# Nanobody mutations against a plastocyanin-like domain-containing protein

Target sequence: MSMRAFSPSNSTKNIVVSAASQRVNVVNRNSPVTVRIVNNGIATVWLNFGDATVTASLSTSLPIGPGVHEVLTLSPGQDGNLYIAAIAAAATGTIYFTPGEGL

Starting nanobody, numbered sequentially like the target: QVQLQESGGGLVQAGGSLRLSCAASGTIHSLNTMGWYRQAPGKEREFVATITSGGSTNYADSVKGRFTISRDNAKNTVYLQMNSLKPEDTAVYYCAVFDFLKPGGTYWGQGTQVTVSS

Backbone model:
């Protein structure tokens, strides 16, 4: 079975990032999902991944620098929902999440 | 389980340099991000620098131009070259690994003390 190139599978979700942690349901899927992440803001955004209760923290979460494009493979929760939470030190631009398959 | 071992901390005069190392052992996904956080007494832990497995770096503004993060993927080891050290860099420096295919896939080292005297 050959590997496929990245194929977007669902619409792009976003968070307008602030100093309060916010989350969005990115996709429902029963297996690991590849997500393209684009930080279109001017400041670092910290991300965390999980279920509907996930929060992001400046002290523990994954930083994504301004203008950075990254592709990550993430595991959804038991119900198949994948939430991504985002926070920044102060209000900044928008971070985008495009679920797909491949790589 | 993933274990992180930091080294390279110590006492240094202002303007000096130190190089921190952190080796990860155990099973981690090859697509991971490694990095450094620090915590000064009475303050919250703060981001210092990260580096992806592909080599992309991100730095806190307070250390840009003075600190350089690098990694050796074959050894699962991350380094922090700290130049032009200032007393405000005094903190416990923690190594972190972010492995996204495991629940709770953030791992921390025990920390190494860096003290910069004036």
């Amino acid at each position: 079975m050959s590997m496929r190139a990245f194929s977007p599978s669902n619409s792009t979700k976003n968070i307008v990032v602030s100093a309060a942690s916010q989350r969005v349901n990115v996709v429902n899927r029963n297996s690991p999902v590849t997500v393209r992440i684009v930080n279109n803001g001017i400041a670092t955004v910290w991300l965390n991944f999980g279920d509907a209760t996930v929060t992001a923290s400046l002290s523990t979460s994954l930083p994504i620098g301004p203008g950075v494009h990254e592709v990550l493979t993430l595991s959804p929760g038991q119900d198949g929902n994948l939430y991504i939470a985002a926070i920044a030190a102060a209000a900044t631009g928008t971070i985008y999440f495009t679920p797909g398959e491949g790589l | 389980q993933v274990q992180l071992q930091e080294s390279g901390g110590g006492l240094v005069q202002a303007g000096g340099s130190l190089r921190l190392s952190c080796a990860a052992s155990g099973t981690i996904h090859s697509l991971n991000t490694m990095g450094w956080y620090r915590q000064a007494p009475g303050k919250e832990r703060e981001f210092v620098a990260t580096i992806t497995s592909g080599g992309s770096t991100n730095y806190a503004d307070s250390v840009k131009g003075r600190f350089t993060i690098s990694r050796d993927n074959a050894k699962n080891t991350v380094y922090l070259q700290m130049n032009s050290l200032k007393p405000e860099d005094t903190a416990v420096y923690y190594c972190a690994v972010f492995d996204f295919l495991k629940p709770g896939g953030t791992y921390w080292g025990q920390g190494t003390q860096v003290t910069v005297s004036s």

All structures and changes in binding described here were predicted computationally, and none was confirmed by measurement.

## CDR2 and the outer contacts of CDR1 and CDR3

Round 1 introduced N58E in the binder's CDR2, where Asn58 only grazed the target's Thr44, Pro63, Ile64 and Gly65. Our calculations indicated that the mutation disfavored complex formation. The variant could not be placed reliably on the target, perhaps because this uncharged patch offered nothing to offset the cost of partly burying a carboxylate. The starting design remained the baseline.

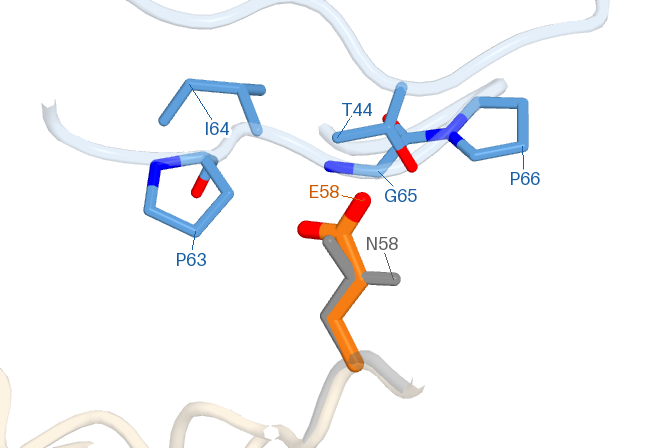
N58E laid onto the earlier pose near Thr44, Pro63 and Gly65, with the old side chain gray, the new one orange and target residues blue. Dashes in these pictures mark polar contacts in a single prediction; a bond that most other predictions lack is treated as absent in the text.

Round 2 combined L31E in CDR1 with P103F in CDR3. Neither Leu31 nor Pro103 had made steady contact with the target. With the pair, predicted affinity rose, and the variant became the baseline. Phe103 lay against the target's loop residues Gly50, Asp51, Pro76 and Gly77, at the end of a strand in the case of Gly50, while Glu31 just brushed Thr73. The binder's Tyr37 also gained contact with Thr60, and its Leu101 with Pro32. Glycine and proline offer surfaces that suit a flat ring, but this round could not divide the credit between the mutations.

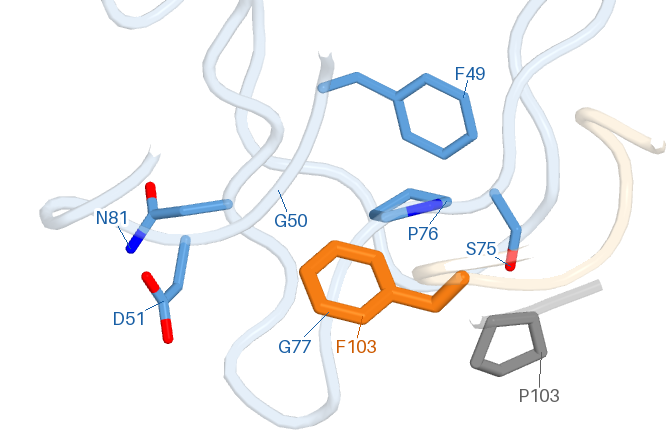
P103F beside the target's Gly50, Asp51, Pro76 and Gly77.

Round 3 tried F103I, replacing the ring that covered the target's Gly50, Asp51, Pro76 and Gly77. Predicted binding worsened sharply, and Phe103 was kept. No dependable binding pose emerged. Isoleucine is also hydrophobic, so the loss suggested that shape mattered: a side chain branched close to the backbone may have been unable to lie along this surface.

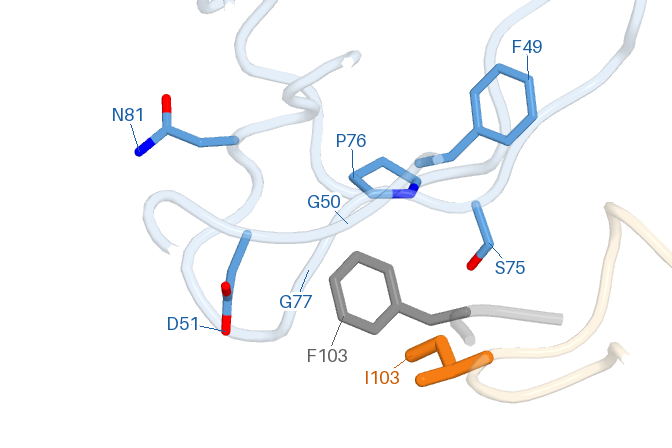
F103I near the target's Gly50, Asp51, Pro76 and Gly77.

## The hydrophobic center and its flanks

Round 4 made F100Y in CDR3. The binder's Phe100 sat among the target's strand residues Phe49, Leu62, Leu72 and Leu74, and formed a backbone-to-backbone hydrogen bond with Ser75. The calculations indicated that tyrosine disfavored the complex, so it was not retained. Tyr100 preserved the backbone bond and most of the packing but lost Leu72. Its hydroxyl found no hydrogen-bond partner on the target and was probably a burden in so nonpolar a site.

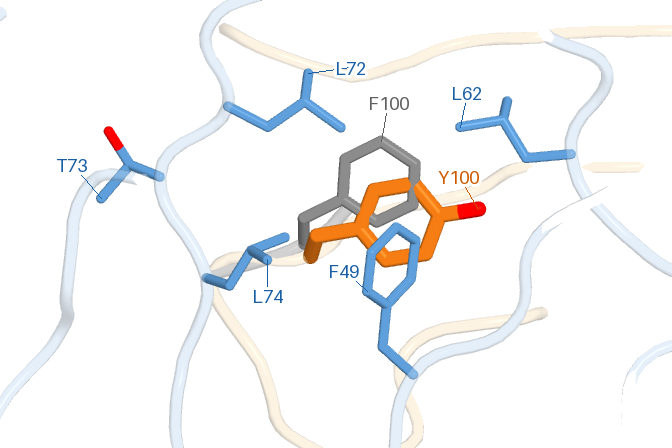
F100Y among the target's Phe49, Leu62, Leu72 and Leu74.

Round 5 tested N58Y at the CDR2 asparagine that skimmed the target's Thr44, Pro63, Ile64 and Gly65. Modelled affinity rose substantially, and Tyr58 joined the baseline. The tyrosine hydrogen-bonded to Thr44 and rested against Thr44, Pro63 and Gly65. A ring to cover proline and glycine, combined with a polar tip for the threonine, probably explained the gain. It came even though the binder's Tyr37 lost contact with Thr60 and its Phe100 with Leu72.

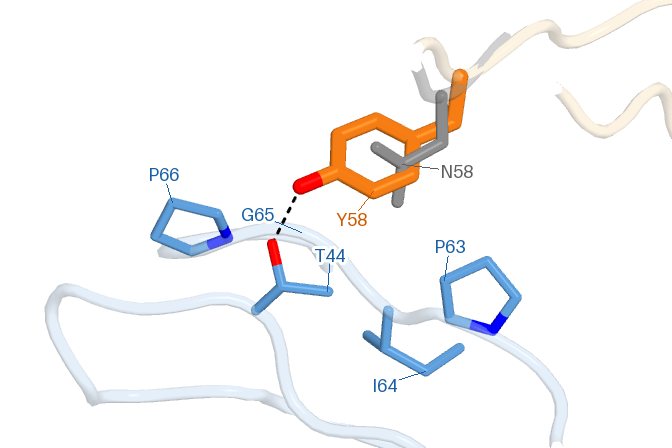
N58Y beside the target's Thr44, Pro63 and Gly65.

Round 6 introduced F98V in CDR3, where the binder's Phe98 leaned on the target's Ser61 and Leu62. Binding was predicted to worsen greatly, and the baseline stood. The model could not settle on a pose for the variant. Valine was probably too short to span these residues, leaving a gap beside the hydrophobic center.

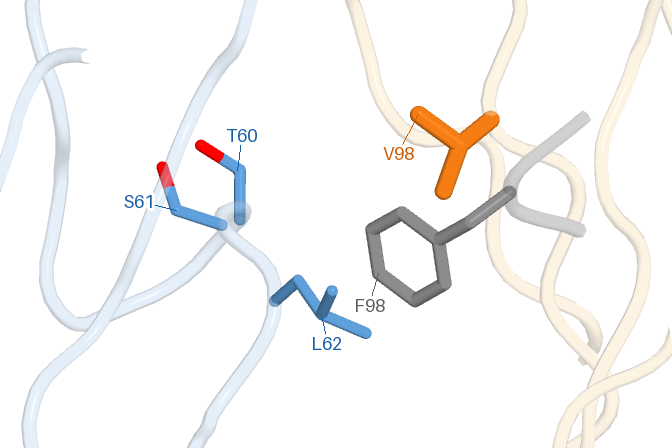
F98V near the target's Thr60, Ser61 and Leu62.

Round 7 made F103A, cutting the ring that lay on the target's Gly50, Asp51, Pro76 and Gly77 back to a methyl group. Our calculations indicated that this disfavored complex formation, and it was dropped. Ala103 had no lasting contact with the target, although the backbone of the binder's Leu101 gained a hydrogen bond to Ser75. The result supported a contribution from the ring itself. Alanine cost less than isoleucine had, suggesting that leaving this surface bare was easier to tolerate than covering it with the wrong shape.

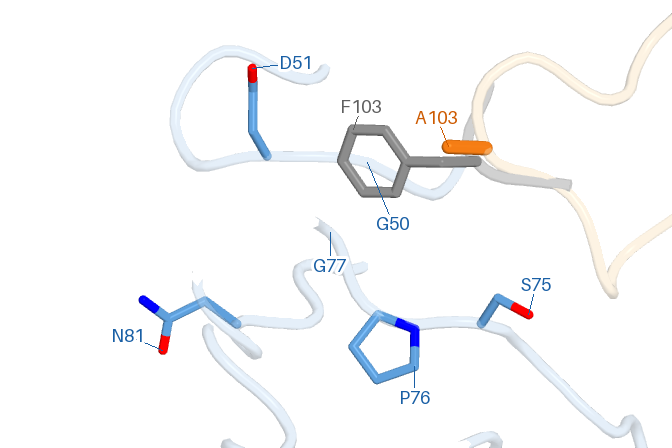
F103A near the target's Gly50, Asp51, Pro76 and Gly77.

Round 8 paired Y58S with F103I. The binder's Tyr58 had engaged the target's Thr44, Pro63 and Gly65, and its Phe103 the patch around Gly50 and Pro76. Computed affinity fell steeply, and both aromatics stayed in the baseline. No trustworthy pose was found. Serine presumably lacked the reach of tyrosine, but F103I alone had already caused a large loss, so the share due to Y58S was unknown.

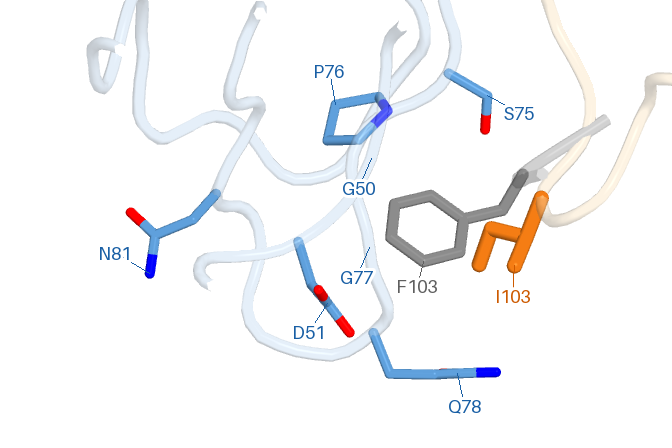
F103I from the double mutant, laid onto the earlier pose near the target's Gly50, Asp51, Pro76 and Gly77.

## CDR3 along the target's strands

Round 9 tried F100V. In this baseline, the binder's Phe100 touched the target's Phe49, Leu62 and Leu74 and held its backbone bond to Ser75. Predicted binding deteriorated markedly, and the mutation was discarded. The complex had no well-defined arrangement. Valine probably filled too little of the hydrophobic site and had no polar group with which to compensate.

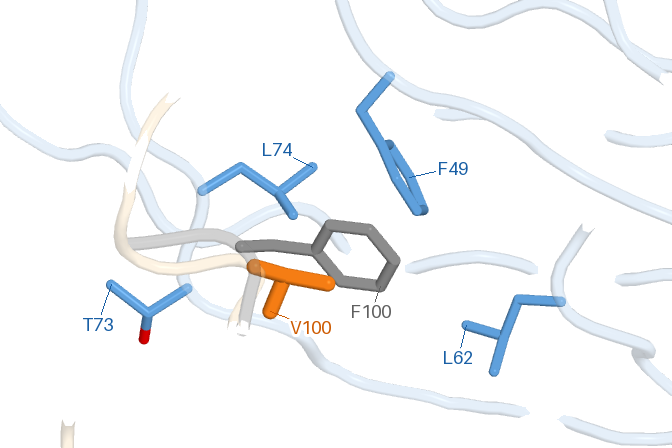
F100V near the target's Phe49, Leu62 and Leu74.

Round 10 put F98R at the binder position that contacted the target's Ser61 and Leu62. The calculations indicated that arginine strongly disfavored the complex, so Phe98 remained. Arg98 still touched Leu62 and made a hydrogen bond to the backbone of Thr60, but no longer lay against Ser61. The binder's Tyr37 regained Thr60, and its Phe100 regained Leu72. These added contacts did not account for the loss. One possibility was that a flexible, charged side chain paid heavily for giving up water beside the nonpolar center.

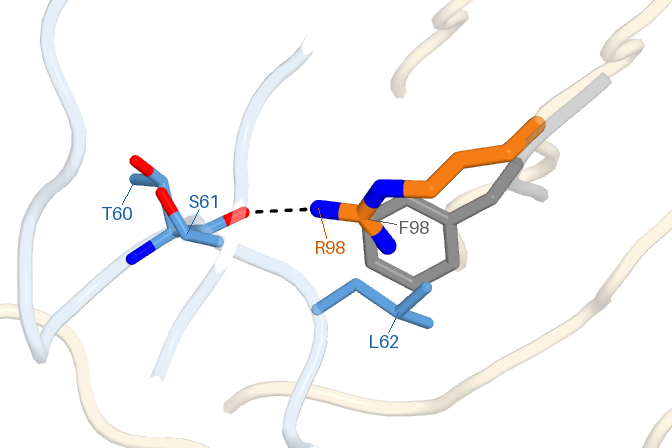
F98R beside the target's Thr60, Ser61 and Leu62.

Round 11 introduced K102Y in CDR3, where the binder's Lys102 made only glancing contact with the target's Ser75. Predicted affinity fell a long way, and the lysine was kept. Tyr102 engaged Ser75 no more closely, while the neighboring Leu101 lost its contact with the target's Thr73. The substitution may have disturbed the loop, though the contacts explained little of so large a drop.

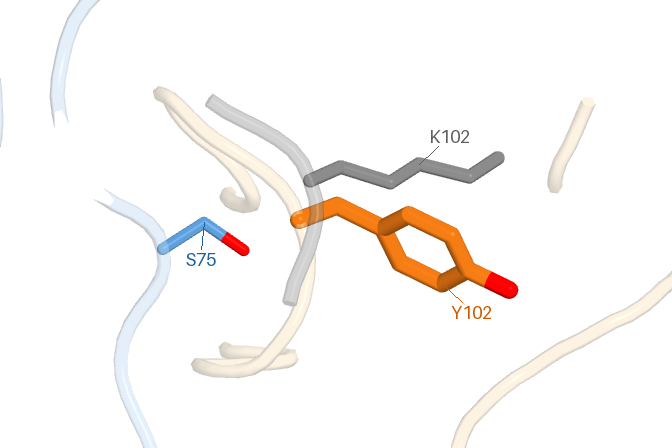
K102Y near the target's Ser75.

Round 12 tested F100T, removing the binder's ring from between the target's Phe49, Leu62 and Leu74. Modelled binding worsened, and the baseline was unchanged. Thr100 retained Phe49, Leu74 and the backbone bond to Ser75. It lost Leu62 but added a hydrogen bond to the backbone of Thr73. That bond may explain why threonine fared less poorly than the similarly shaped valine.

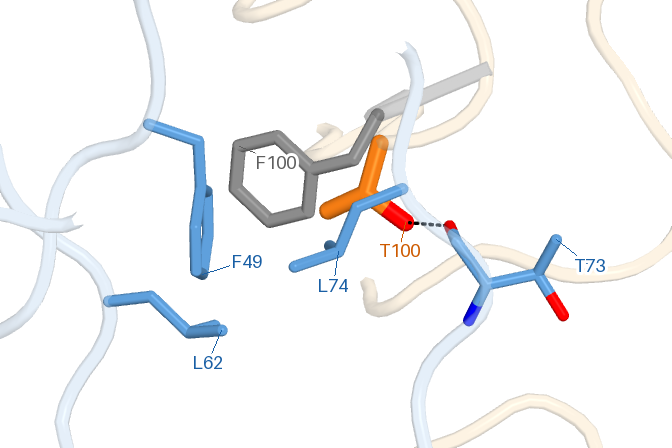
F100T among the target's Phe49, Leu62, Thr73 and Leu74.

Round 13 made F100L, exchanging the same ring, with its contacts to the target's Phe49, Leu62 and Leu74, for a large aliphatic side chain. Our calculations indicated that this disfavored complex formation, and Phe100 stayed. Leu100 kept Phe49, Leu74 and the Ser75 backbone bond but did not reach Leu62. Taken together, the substitutions suggested that the site needed both the full extent of phenylalanine and its nonpolar tip.

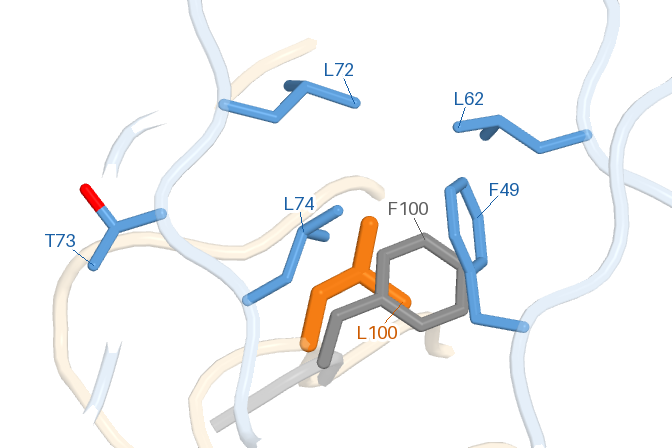
F100L among the target's Phe49, Leu62, Leu72 and Leu74.

## CDR1, CDR2 and their neighbors at the interface

Round 14 combined T33P in CDR1 with Y58R in CDR2. The binder's Thr33 had touched the target's Leu62, while Tyr58 covered Pro63 and Gly65 and hydrogen-bonded to Thr44. With both mutations, computed affinity dropped sharply, and neither was carried forward. The variant yielded no reliable pose. Proline could have strained the backbone, and arginine could have fitted the tyrosine's patch poorly, but the two effects were not separable.

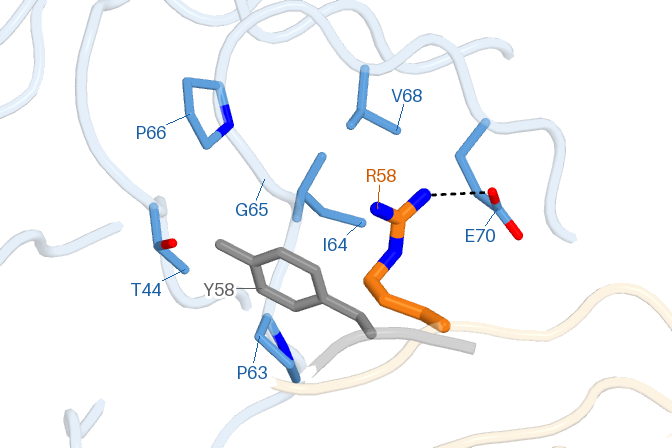
Y58R near the target's Thr44, Pro63, Gly65 and Glu70.

Round 15 introduced T52S in CDR2, where the binder's Thr52 had no persistent contact with the target. Predicted binding improved, and the variant became the baseline. Ser52 made no steady contact either, but the binder's Tyr37 again met the target's Thr60, and its Phe100 again met Leu72. Removing a methyl group may have let the binder settle differently. The same contacts had returned with the unfavorable F98R, however, so they were not a sufficient explanation.

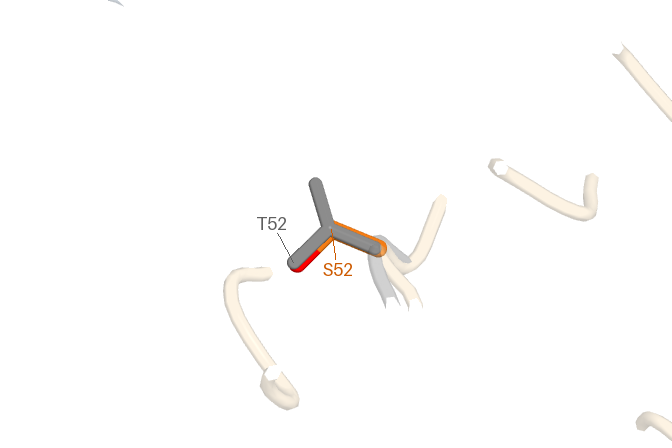
T52S, with no target residue close enough to be drawn.

Round 16 paired Y58N with F100V. The binder's Tyr58 had engaged the target's Thr44, Pro63 and Gly65, and its Phe100 had contacted Phe49, Leu62, Leu72, Leu74 and the backbone of Ser75. The calculations indicated that the pair strongly disfavored complex formation, and the baseline was retained. No convincing pose remained. This agreed with rounds 5 and 9, in which asparagine at 58 and valine at 100 had each ranked well below the aromatic residue.

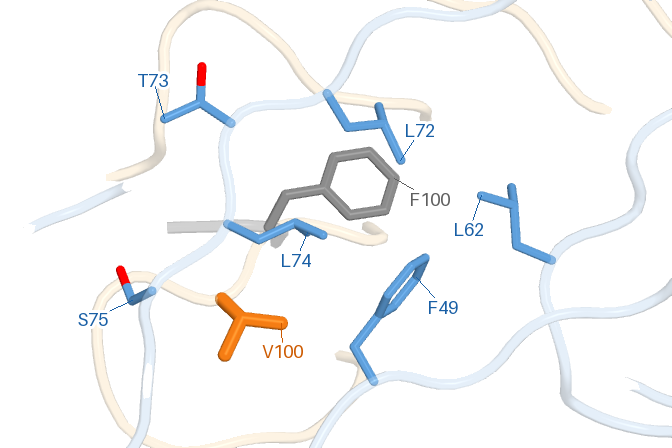
F100V near the target's Phe49, Leu62, Leu72 and Leu74.

## What the target wants from a binder

The best design came from round 15 and carried L31E, T52S, N58Y and P103F. It was predicted to bind far better than the starting nanobody, with a confidently modelled interface.

Final sequence: QVQLQESGGGLVQAGGSLRLSCAASGTIHSENTMGWYRQAPGKEREFVATISSGGSTYYADSVKGRFTISRDNAKNTVYLQMNSLKPEDTAVYYCAVFDFLKFGGTYWGQGTQVTVSS

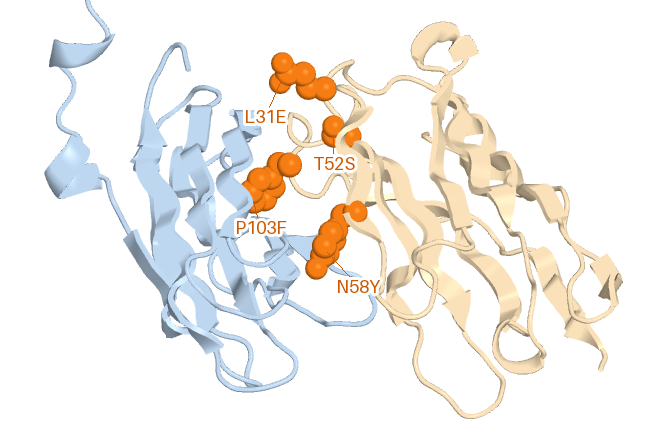
The final complex, with the target pale blue, the binder pale orange and the side chains that differ from the start shown as orange spheres.

The predictions favored an interface carried by aromatic side chains. At its center, the binder's Phe100 filled the site formed by the target's Phe49, Leu62, Leu72 and Leu74 while bonding to the Ser75 backbone, and Phe98 covered Ser61 and Leu62. On the flanks, Phe103 lay over the glycine- and proline-rich surface around Gly50 and Pro76, and Tyr58 combined packing against Pro63 and Gly65 with a hydrogen bond to Thr44.

The binder's framework residues Tyr37, Arg45 and Trp108 met the target's loop from Ser59 to Ser61, and Phe47 met Trp46 and Pro63, though none was varied. Away from the main contacts, the predictions preferred serine to threonine at 52 and lysine to tyrosine at 102. The value of Glu31 was never isolated.

The predictions argued against smaller or branched replacements for the phenylalanines, an added hydroxyl on the ring at 100, glutamate at 58 and arginine at 98. They favored rings where the target offered a matching surface, and a new hydrogen bond did not make up for removing one of those rings.